A site built largely from loops poses a mixed chemical problem. Aromatic rings and prolines offer surface to bury, but they lie among charged side chains and backbone groups that need hydrogen-bond partners once water is displaced. Here a nanobody faces such a site on a cytotoxin from Planococcaceae.

Target sequence: MFELEITNKFKKSYKKFHKNEQKAVSEALKLLATAPPFQPSLRTKRIEGTKSTFEATPNINIRISWEYSQTAEQTLILRNCGHHHDLLRNP

Starting nanobody: QLQLVESGGGLVQAGGSLRLSCTASGSEDNLGWFRQGPGKEREFVAVIVFKLSRAYYVDSVKGRFTISRDNAKNTLYLQMNSLKSEDTAVYYCAASTITGRGTTNYWGKGTRVTVSS

Backbone model:
């Protein structure tokens, strides 16, 4: 299982969500930690203009930006989360 | 389409070793191994994330299994040492391509590994 490093930016964005949206994000994070490159329900995409920043899709409205840690072993960095348009402006 | 062909499975005594191979015929962003034990769900074993040149493992195989790739032969390997009976499974090669448009996953047909106690 991958460890998740939660950034301050992710925390701030997460706290702005309603309770049901937070639940959707938390469930997606469990899947993301298991086998991130191979989870089809997350609809993983590489974010345009980046080499190795990815987005996961908890549901039709919500996105999570993440990357593999360059320094911590078997760790994902959770960069941000938000509604689709908002995430793409500030991944 | 990406084609994945596994080989190297077999019967081995506990404490023994096997080397699995998987040939790929296309480009990929990630190559990895999954396994499915009797009566269990398919589980993640190991992956190489090519853009990082890094390998990642499930905790139960760390220190015992090594994933590697021969880029010249487009061949993925899983070296399995210190095998245990709980490693008995069908082992699947897996690949993914990830773009700005999405992810496509590919699976091999699997190779059986049986570890006798």
């Amino acid at each position: 299982m991958f460890e998740l490093e939660i950034t301050n930016k992710f925390k701030k964005s997460y706290k702005k969500f309603h309770k049901n949206e937070q639940k959707a994000v938390s469930e997606a994070l469990k899947l993301l930690a298991t086998a991130p490159p191979f989870q089809p329900s997350l609809r993983t995409k590489r974010i345009e203009g980046t080499k190795s920043t990815f987005e996961a899709t908890p549901n039709i409205n919500i996105r999570i930006s993440w990357e593999y840690s360059q320094t911590a072993e078997q760790t994902l960095i959770l960069r941000n989360c938000g509604h689709h348009h908002d995430l793409l402006r500030n991944p | 389409q990406l084609q994945l062909v596994e080989s190297g499975g077999g019967l081995v005594q506990a404490g023994g070793s096997l080397r699995l191979s998987c040939t790929a015929s296309g480009s990929e962003d990630n190559l990895g191994w999954f396994r499915q034990g009797p009566g269990k769900e398919r589980e993640f074993v190991a992956v190489i994330v090519f853009k990082l040149s890094r390998a990642y493992y499930v905790d139960s195989v760390k220190g015992r299994f090594t994933i590697s790739r021969d880029n010249a032969k487009n061949t993925l390997y899983l070296q399995m040492n210190s095998l245990k009976s709980e490693d008995t499974a069908v082992y699947y090669c897996a690949a993914s391509t990830i773009t700005g448009r999405g992810t496509t996953n590919y699976w091999g047909k699997g190779t059986r590994v049986t570890v006798s106690s």

Numbering runs sequentially along each chain and follows no antibody scheme. Target residues are always labelled as such, and all others belong to the binder. Every structure and outcome here is computed, with no experimental confirmation. Each mutant is made from the running best, which at first is the starting nanobody, and is compared with it.

## Mutant 1: Y56D/T103V

Y56 lies against target F2, Y68 and Q74, while T103, in the third binding loop (CDR3), hydrogen-bonds to the backbone of target T44. Versus the running best, Y56D/T103V is predicted to be the weaker binder.

No reliable bound arrangement emerges. Aspartate puts a charge beside aromatic rings and valine removes a hydroxyl, so either substitution could be responsible.

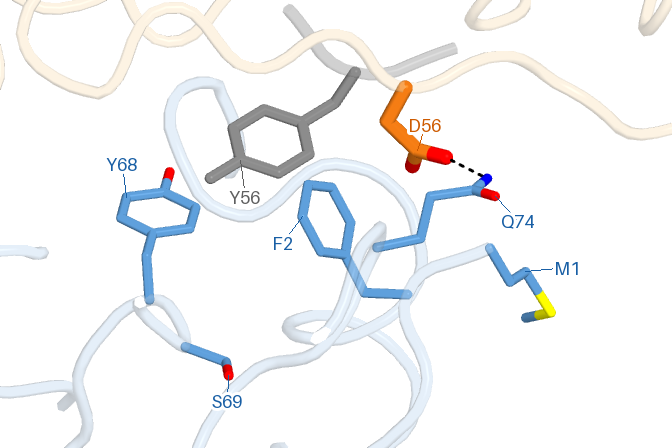
Y56D near target M1, F2, Y68, S69 and Q74, with the old side chain in gray, the new one in orange and target residues in blue. Here and below, any dashes link polar atoms that lie close in one sampled model; some don't hold up in repeat predictions, and the text doesn't count them.

## Mutant 2: R54H

R54 hydrogen-bonds to the backbone of target S69 and Q70 and rests against the latter. In the prediction, R54H weakens binding to the target.

The mutant cannot be placed with confidence. Histidine is shorter than arginine and mostly neutral, so it may fail to reach those backbone groups.

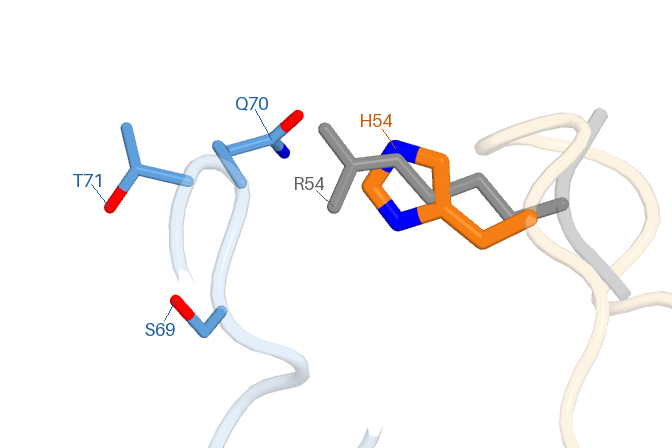
R54H beside target S69, Q70 and T71.

## Mutant 3: G102Y

G102, in CDR3, only grazes target T44 and K45. G102Y is expected to make the nanobody a looser binder than the running best.

Its position on the target becomes uncertain. Glycine permits backbone angles that other residues resist, so tyrosine may distort the loop, or may simply lack room.

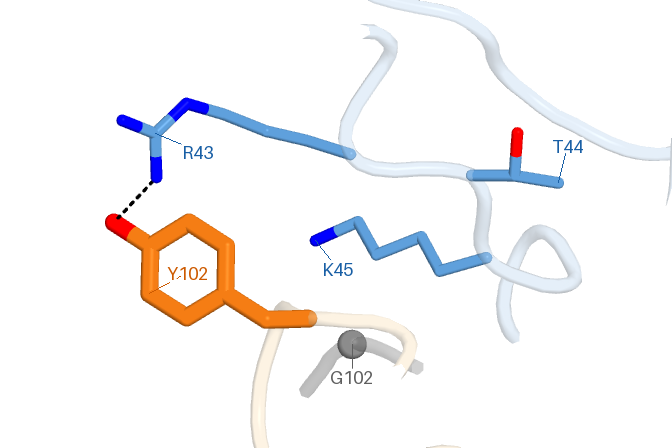
G102Y with target R43, T44 and K45.

## Mutant 4: R54K/R101T

R54 reaches the backbone of target S69 and Q70, whereas R101 just brushes target K45. Following R54K/R101T, the nanobody is predicted to bind about as tightly as the running best, and neither substitution is kept.

K54 retains the hydrogen bond to target Q70, and T101 stays peripheral. A long, positive donor seems able to stand in for arginine where histidine cannot.

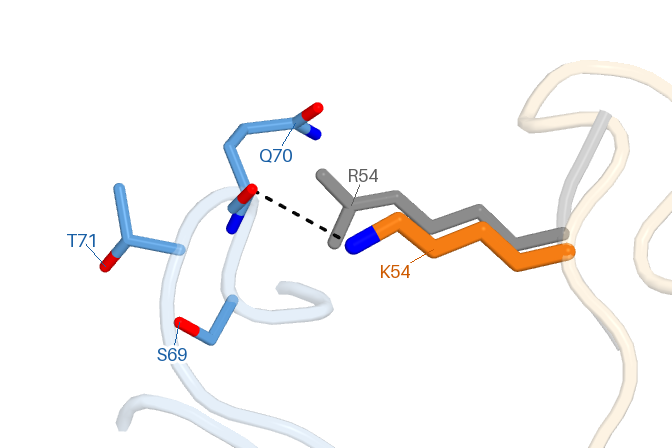
R54K beside target S69, Q70 and T71.

## Mutant 5: N105Y

N105, near the end of CDR3, touches target F38. Versus the running best, the N105Y variant is modelled as a far stronger binder, and it becomes the new running best.

Y105 covers both target F38 and P40, and N30 now also meets target F38. A broad ring probably buries this phenylalanine and proline surface better than a small polar amide does.

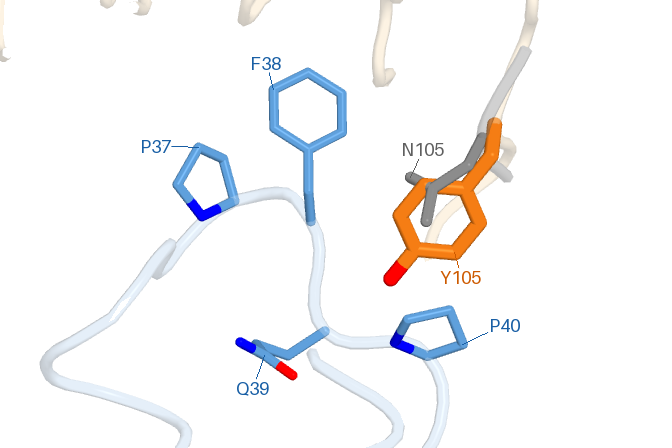
N105Y with target P37, F38, Q39 and P40.

## Mutant 6: L52I/S96Q

L52 leans on target Y68. S96 sits against target F38 and hydrogen-bonds to the backbone of target P37. Together, L52I/S96Q greatly weakens predicted binding.

There is no dependable complex to inspect. Isoleucine moves a branch closer to the backbone and glutamine lengthens a short polar side chain, but this pair cannot separate their effects.

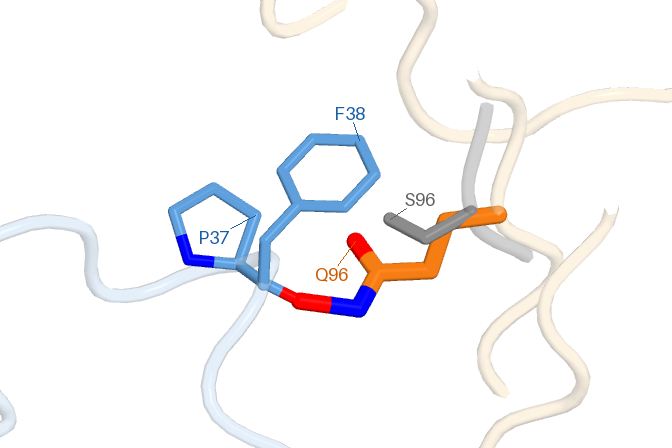
S96Q next to target P37 and F38.

## Mutant 7: T99D/T103K

T99 and T103 pair their backbones with those of target R46 and T44, respectively. T99D/T103K is expected to make the nanobody a much looser binder.

The binding geometry is unresolved. Backbone pairing depends on loop shape, which losing either branched threonine may disturb, and lysine also brings positive charge toward a basic stretch of the target.

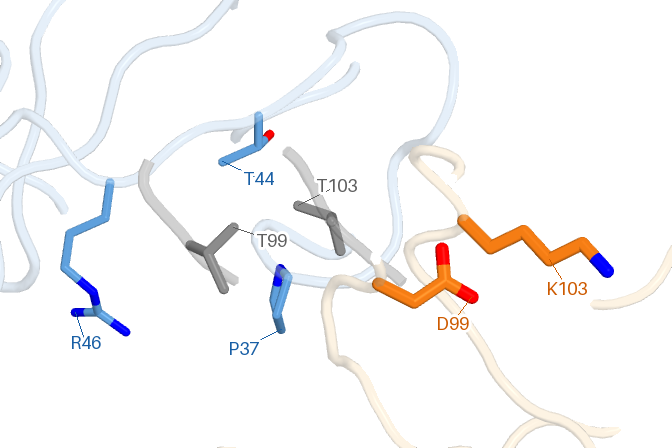
T99D/T103K laid onto the earlier design's pose, with target P37, T44 and R46.

## Mutant 8: T99E

This time T99, the backbone partner of target R46, changes alone. Following T99E, the nanobody is predicted to bind far less tightly.

E99 makes no persistent contact, and neighboring I98 loses touch with target T44. An acid near an arginine does not guarantee a salt bridge, and threonine may matter more for holding the backbone in register.

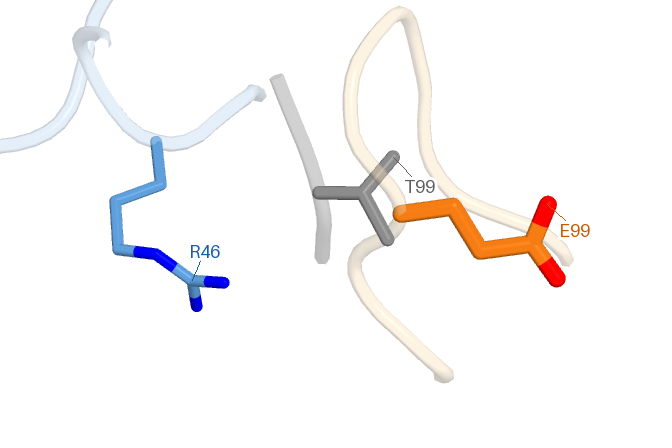
T99E near target R46.

## Mutant 9: T103Y

T103 bonds to the backbone of target T44 through both its own backbone and its hydroxyl. Versus the running best, T103Y is computed to be much the weaker binder.

The mutant finds no convincing placement. Tyrosine also has a hydroxyl, but carries it beyond a rigid ring, probably too far out to replace that of threonine.

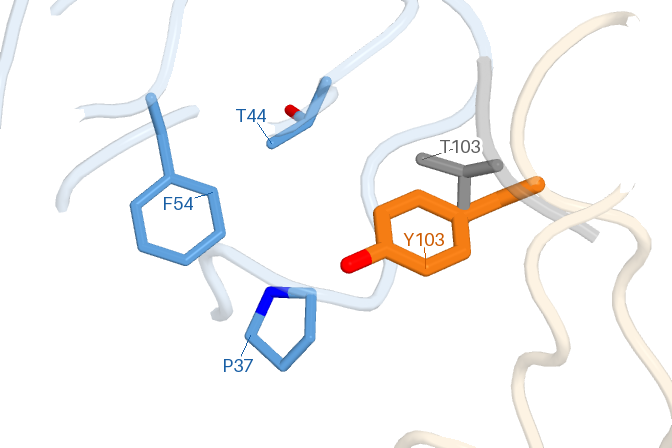
T103Y with target P37, T44 and F54.

## Mutant 10: A94Y/T103Y

A94 touches target F38 from the base of CDR3, and T103 holds the backbone of target T44. A94Y/T103Y sharply weakens modelled binding.

Again the complex is poorly defined. Since T103Y alone causes a large loss, we learn only that A94Y does not rescue it.

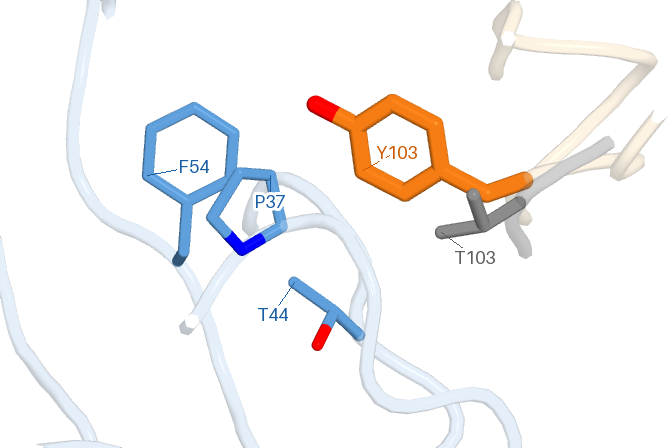
The T103Y substitution of this pair, with target P37, T44 and F54.

## Mutant 11: S96Q

S96, which contacts target F38 and the backbone of target P37, now changes with L52 intact. S96Q is predicted to make the nanobody a far looser binder.

No trustworthy pose results, plausibly because glutamine is too long for the space that serine occupies. This substitution could account for the loss in mutant 6, leaving the effect of L52I unknown.

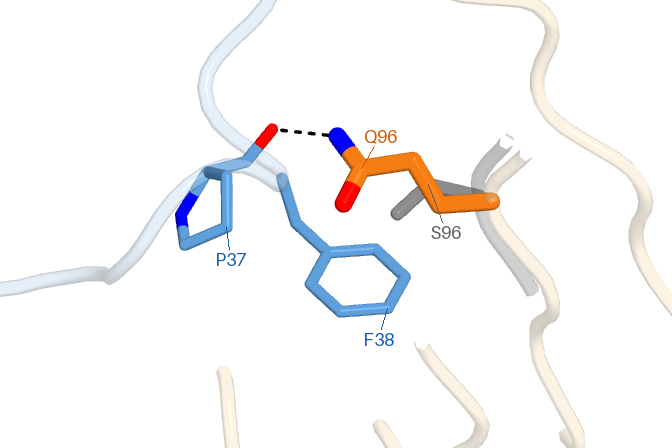
S96Q beside target P37 and F38.

## Mutant 12: D29W/I98F

D29 has no lasting contact with the target. I98 nestles among target T44, K45, R46 and F54, with a backbone hydrogen bond to target R46. Following D29W/I98F, the nanobody is expected to bind much less tightly.

Its docking is uncertain. Crowding by phenylalanine at the closely surrounded position 98 is a reasonable suspicion, although tryptophan at 29 cannot be cleared.

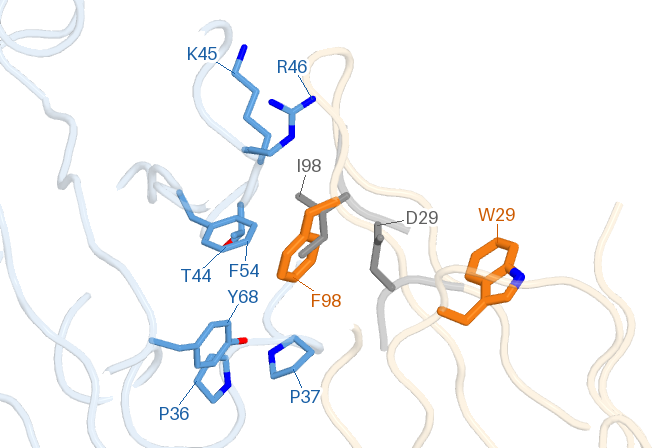
D29W/I98F with target P36, P37, T44, K45, R46, F54 and Y68.

## Mutant 13: Y105I

Y105 spans target F38 and P40. Versus the running best, Y105I is predicted to be about an equally good binder, and tyrosine stays.

I105 reaches the same residues, though N30 slips from target F38 and I98 no longer packs against target R46. Position 105 appears to need sizeable nonpolar surface more than aromaticity itself.

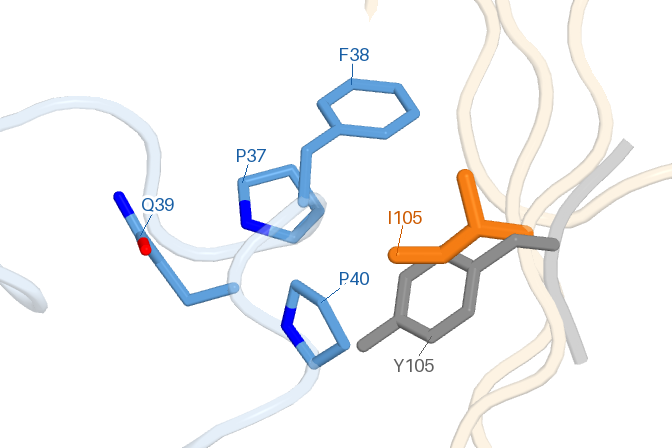
Y105I with target P37, F38, Q39 and P40.

## Mutant 14: T103H

T103, hydrogen-bonded to the backbone of target T44, is exchanged for a polar ring. T103H greatly weakens computed binding.

The mutant has no well-defined pose. Every mutant that replaces this threonine has lost ground, including those with tyrosine or histidine alone, which suggests that a compact side chain with a nearby hydroxyl fits best.

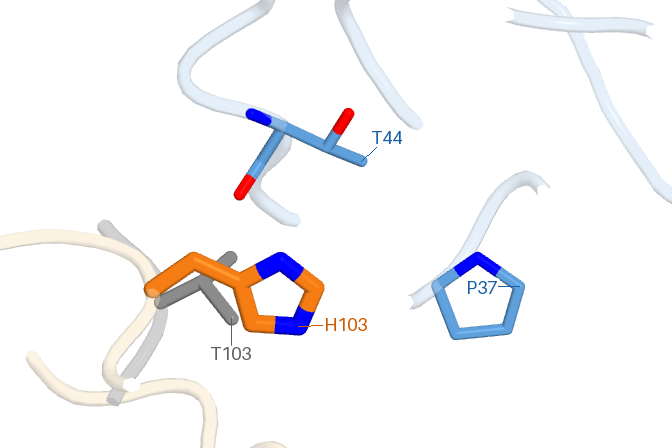
T103H near target P37 and T44.

## Mutant 15: V47Y

V47, on the framework face just before CDR2, touches target F38. V47Y is predicted to make the nanobody a tighter binder, and it joins N105Y in the running best.

Y47 keeps that contact, extends to target F2, A35 and P37, and hydrogen-bonds to target Y68. It seems to fill nonpolar space that valine leaves open while finding a partner for its hydroxyl.

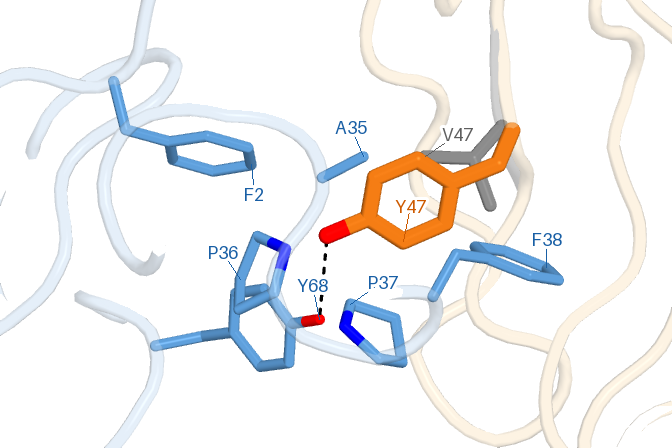
V47Y among target F2, A35, P36, P37, F38 and Y68.

## Mutant 16: V49I/S96Y

V49 rests on target Y68, and S96 meets target F38 and the backbone of target P37. Following V49I/S96Y, the nanobody is modelled to bind far less tightly.

I49 still touches target Y68 and Y96 still touches target F38, but serine's hydrogen bond is gone. N30 loses target P37 and F38, and I98 loses target P37. Bulk at 96 may wedge the surfaces apart, consistent with S96Q, though V49I could contribute.

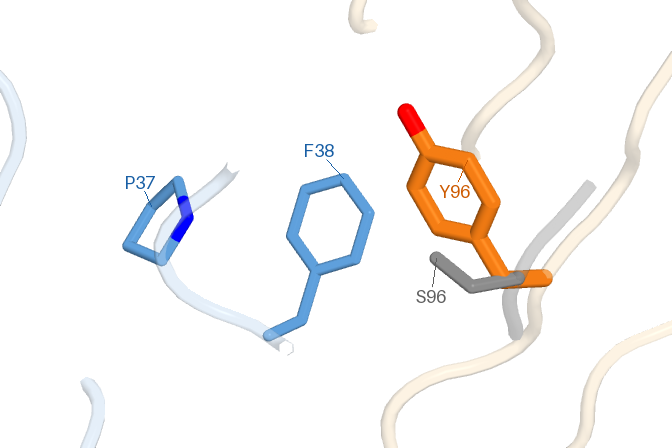
S96Y next to target P37 and F38.

## Mutant 17: N30D/R101E

N30, in CDR1, lies against target P37 and F38, while R101 skims target K45. Versus the running best, N30D/R101E is predicted to be a much weaker binder.

The contacts do not explain this: both positions keep theirs, and S96 even adds packing against target P37. One possibility is the cost of stripping water from a charged aspartate beside nonpolar rings, but neither substitution is tested alone.

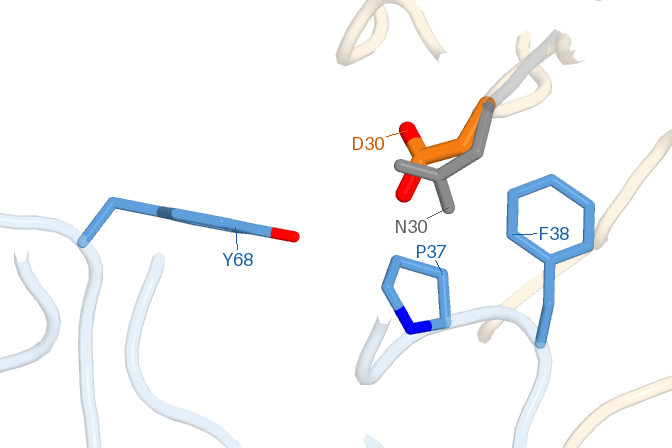
N30D with target P37, F38 and Y68.

## Mutant 18: E28A/Y56F

E28 makes no consistent target contact, and Y56 lies against target F2, Y68 and Q74. E28A/Y56F strengthens predicted binding, and both substitutions are carried forward.

F56 keeps the same partners, A28 remains unengaged, and Y47 gains contact with target P36. The hydroxyl at 56 looks dispensable, but the gain could come from its removal, from the loss of charge at 28, or from both.

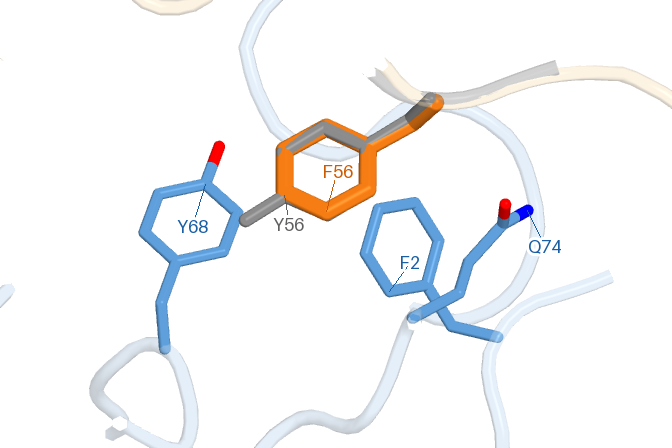
Y56F beside target F2, Y68 and Q74.

## Mutant 19: F56R/Y105H

F56 contacts target F2, Y68 and Q74, and Y105 covers target F38 and P40. F56R/Y105H is expected to make the nanobody a far looser binder.

R56 retains only target F2. The hydrogen bonds from Y57 to target Q74 and from D59 to target M1 disappear, as does the contact of Y47 with target P36. Meanwhile H105 keeps its partners and bonds to the backbone of target P37, against which S96 now also packs. The losses cluster around position 56, pointing to arginine without proving it responsible.

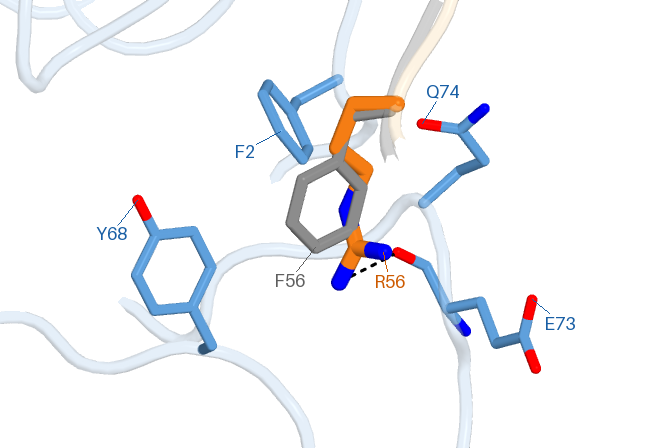
F56R with target F2, Y68, E73 and Q74.

## The overall best

Mutant 18 ranks highest. It carries E28A/V47Y/Y56F/N105Y, has a confidently modelled interface, and is predicted to bind far better than the starting nanobody.

Final sequence: QLQLVESGGGLVQAGGSLRLSCTASGSADNLGWFRQGPGKEREFVAYIVFKLSRAFYVDSVKGRFTISRDNAKNTLYLQMNSLKSEDTAVYYCAASTITGRGTTYYWGKGTRVTVSS

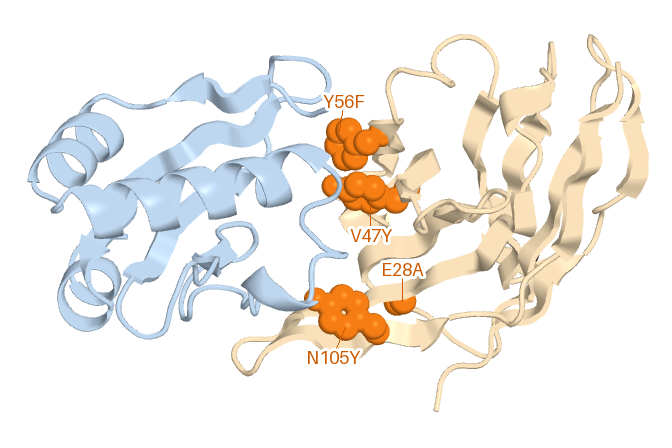
The final complex, with the target in pale blue, the binder in pale orange and the side chains of E28A/V47Y/Y56F/N105Y as orange spheres.

## What this target wants

The predictions favor generous nonpolar cover around target P37, F38 and P40. Tyrosine and isoleucine serve about equally at binder position 105, while tyrosine at 47 links this patch to target F2 and Y68. An aromatic ring at 56 covers that neighboring surface, with phenylalanine in the best design. F34, F44, V49, L52 and A94 complete the packing, although none is varied alone.

Where the binder meets target backbone, the favored side chain seems to depend on distance. Close in, CDR3 does best with serine at 96 and threonine at 99 and 103, alongside the well-packed I98. At 54, a long positive donor, arginine or lysine, reaches the backbone around target Q70.

The predictions argue against larger residues at 96 and 103, glutamate at 99, tyrosine in place of G102 and histidine at 54. Charge at 56, acids at 30 and 101, and phenylalanine at 98 also look unfavorable, though that evidence comes only from paired substitutions. Overall, they favor adding bulk where open nonpolar surface can receive it, and keeping side chains small and polar where CDR3 hydrogen-bonds to the target's backbone.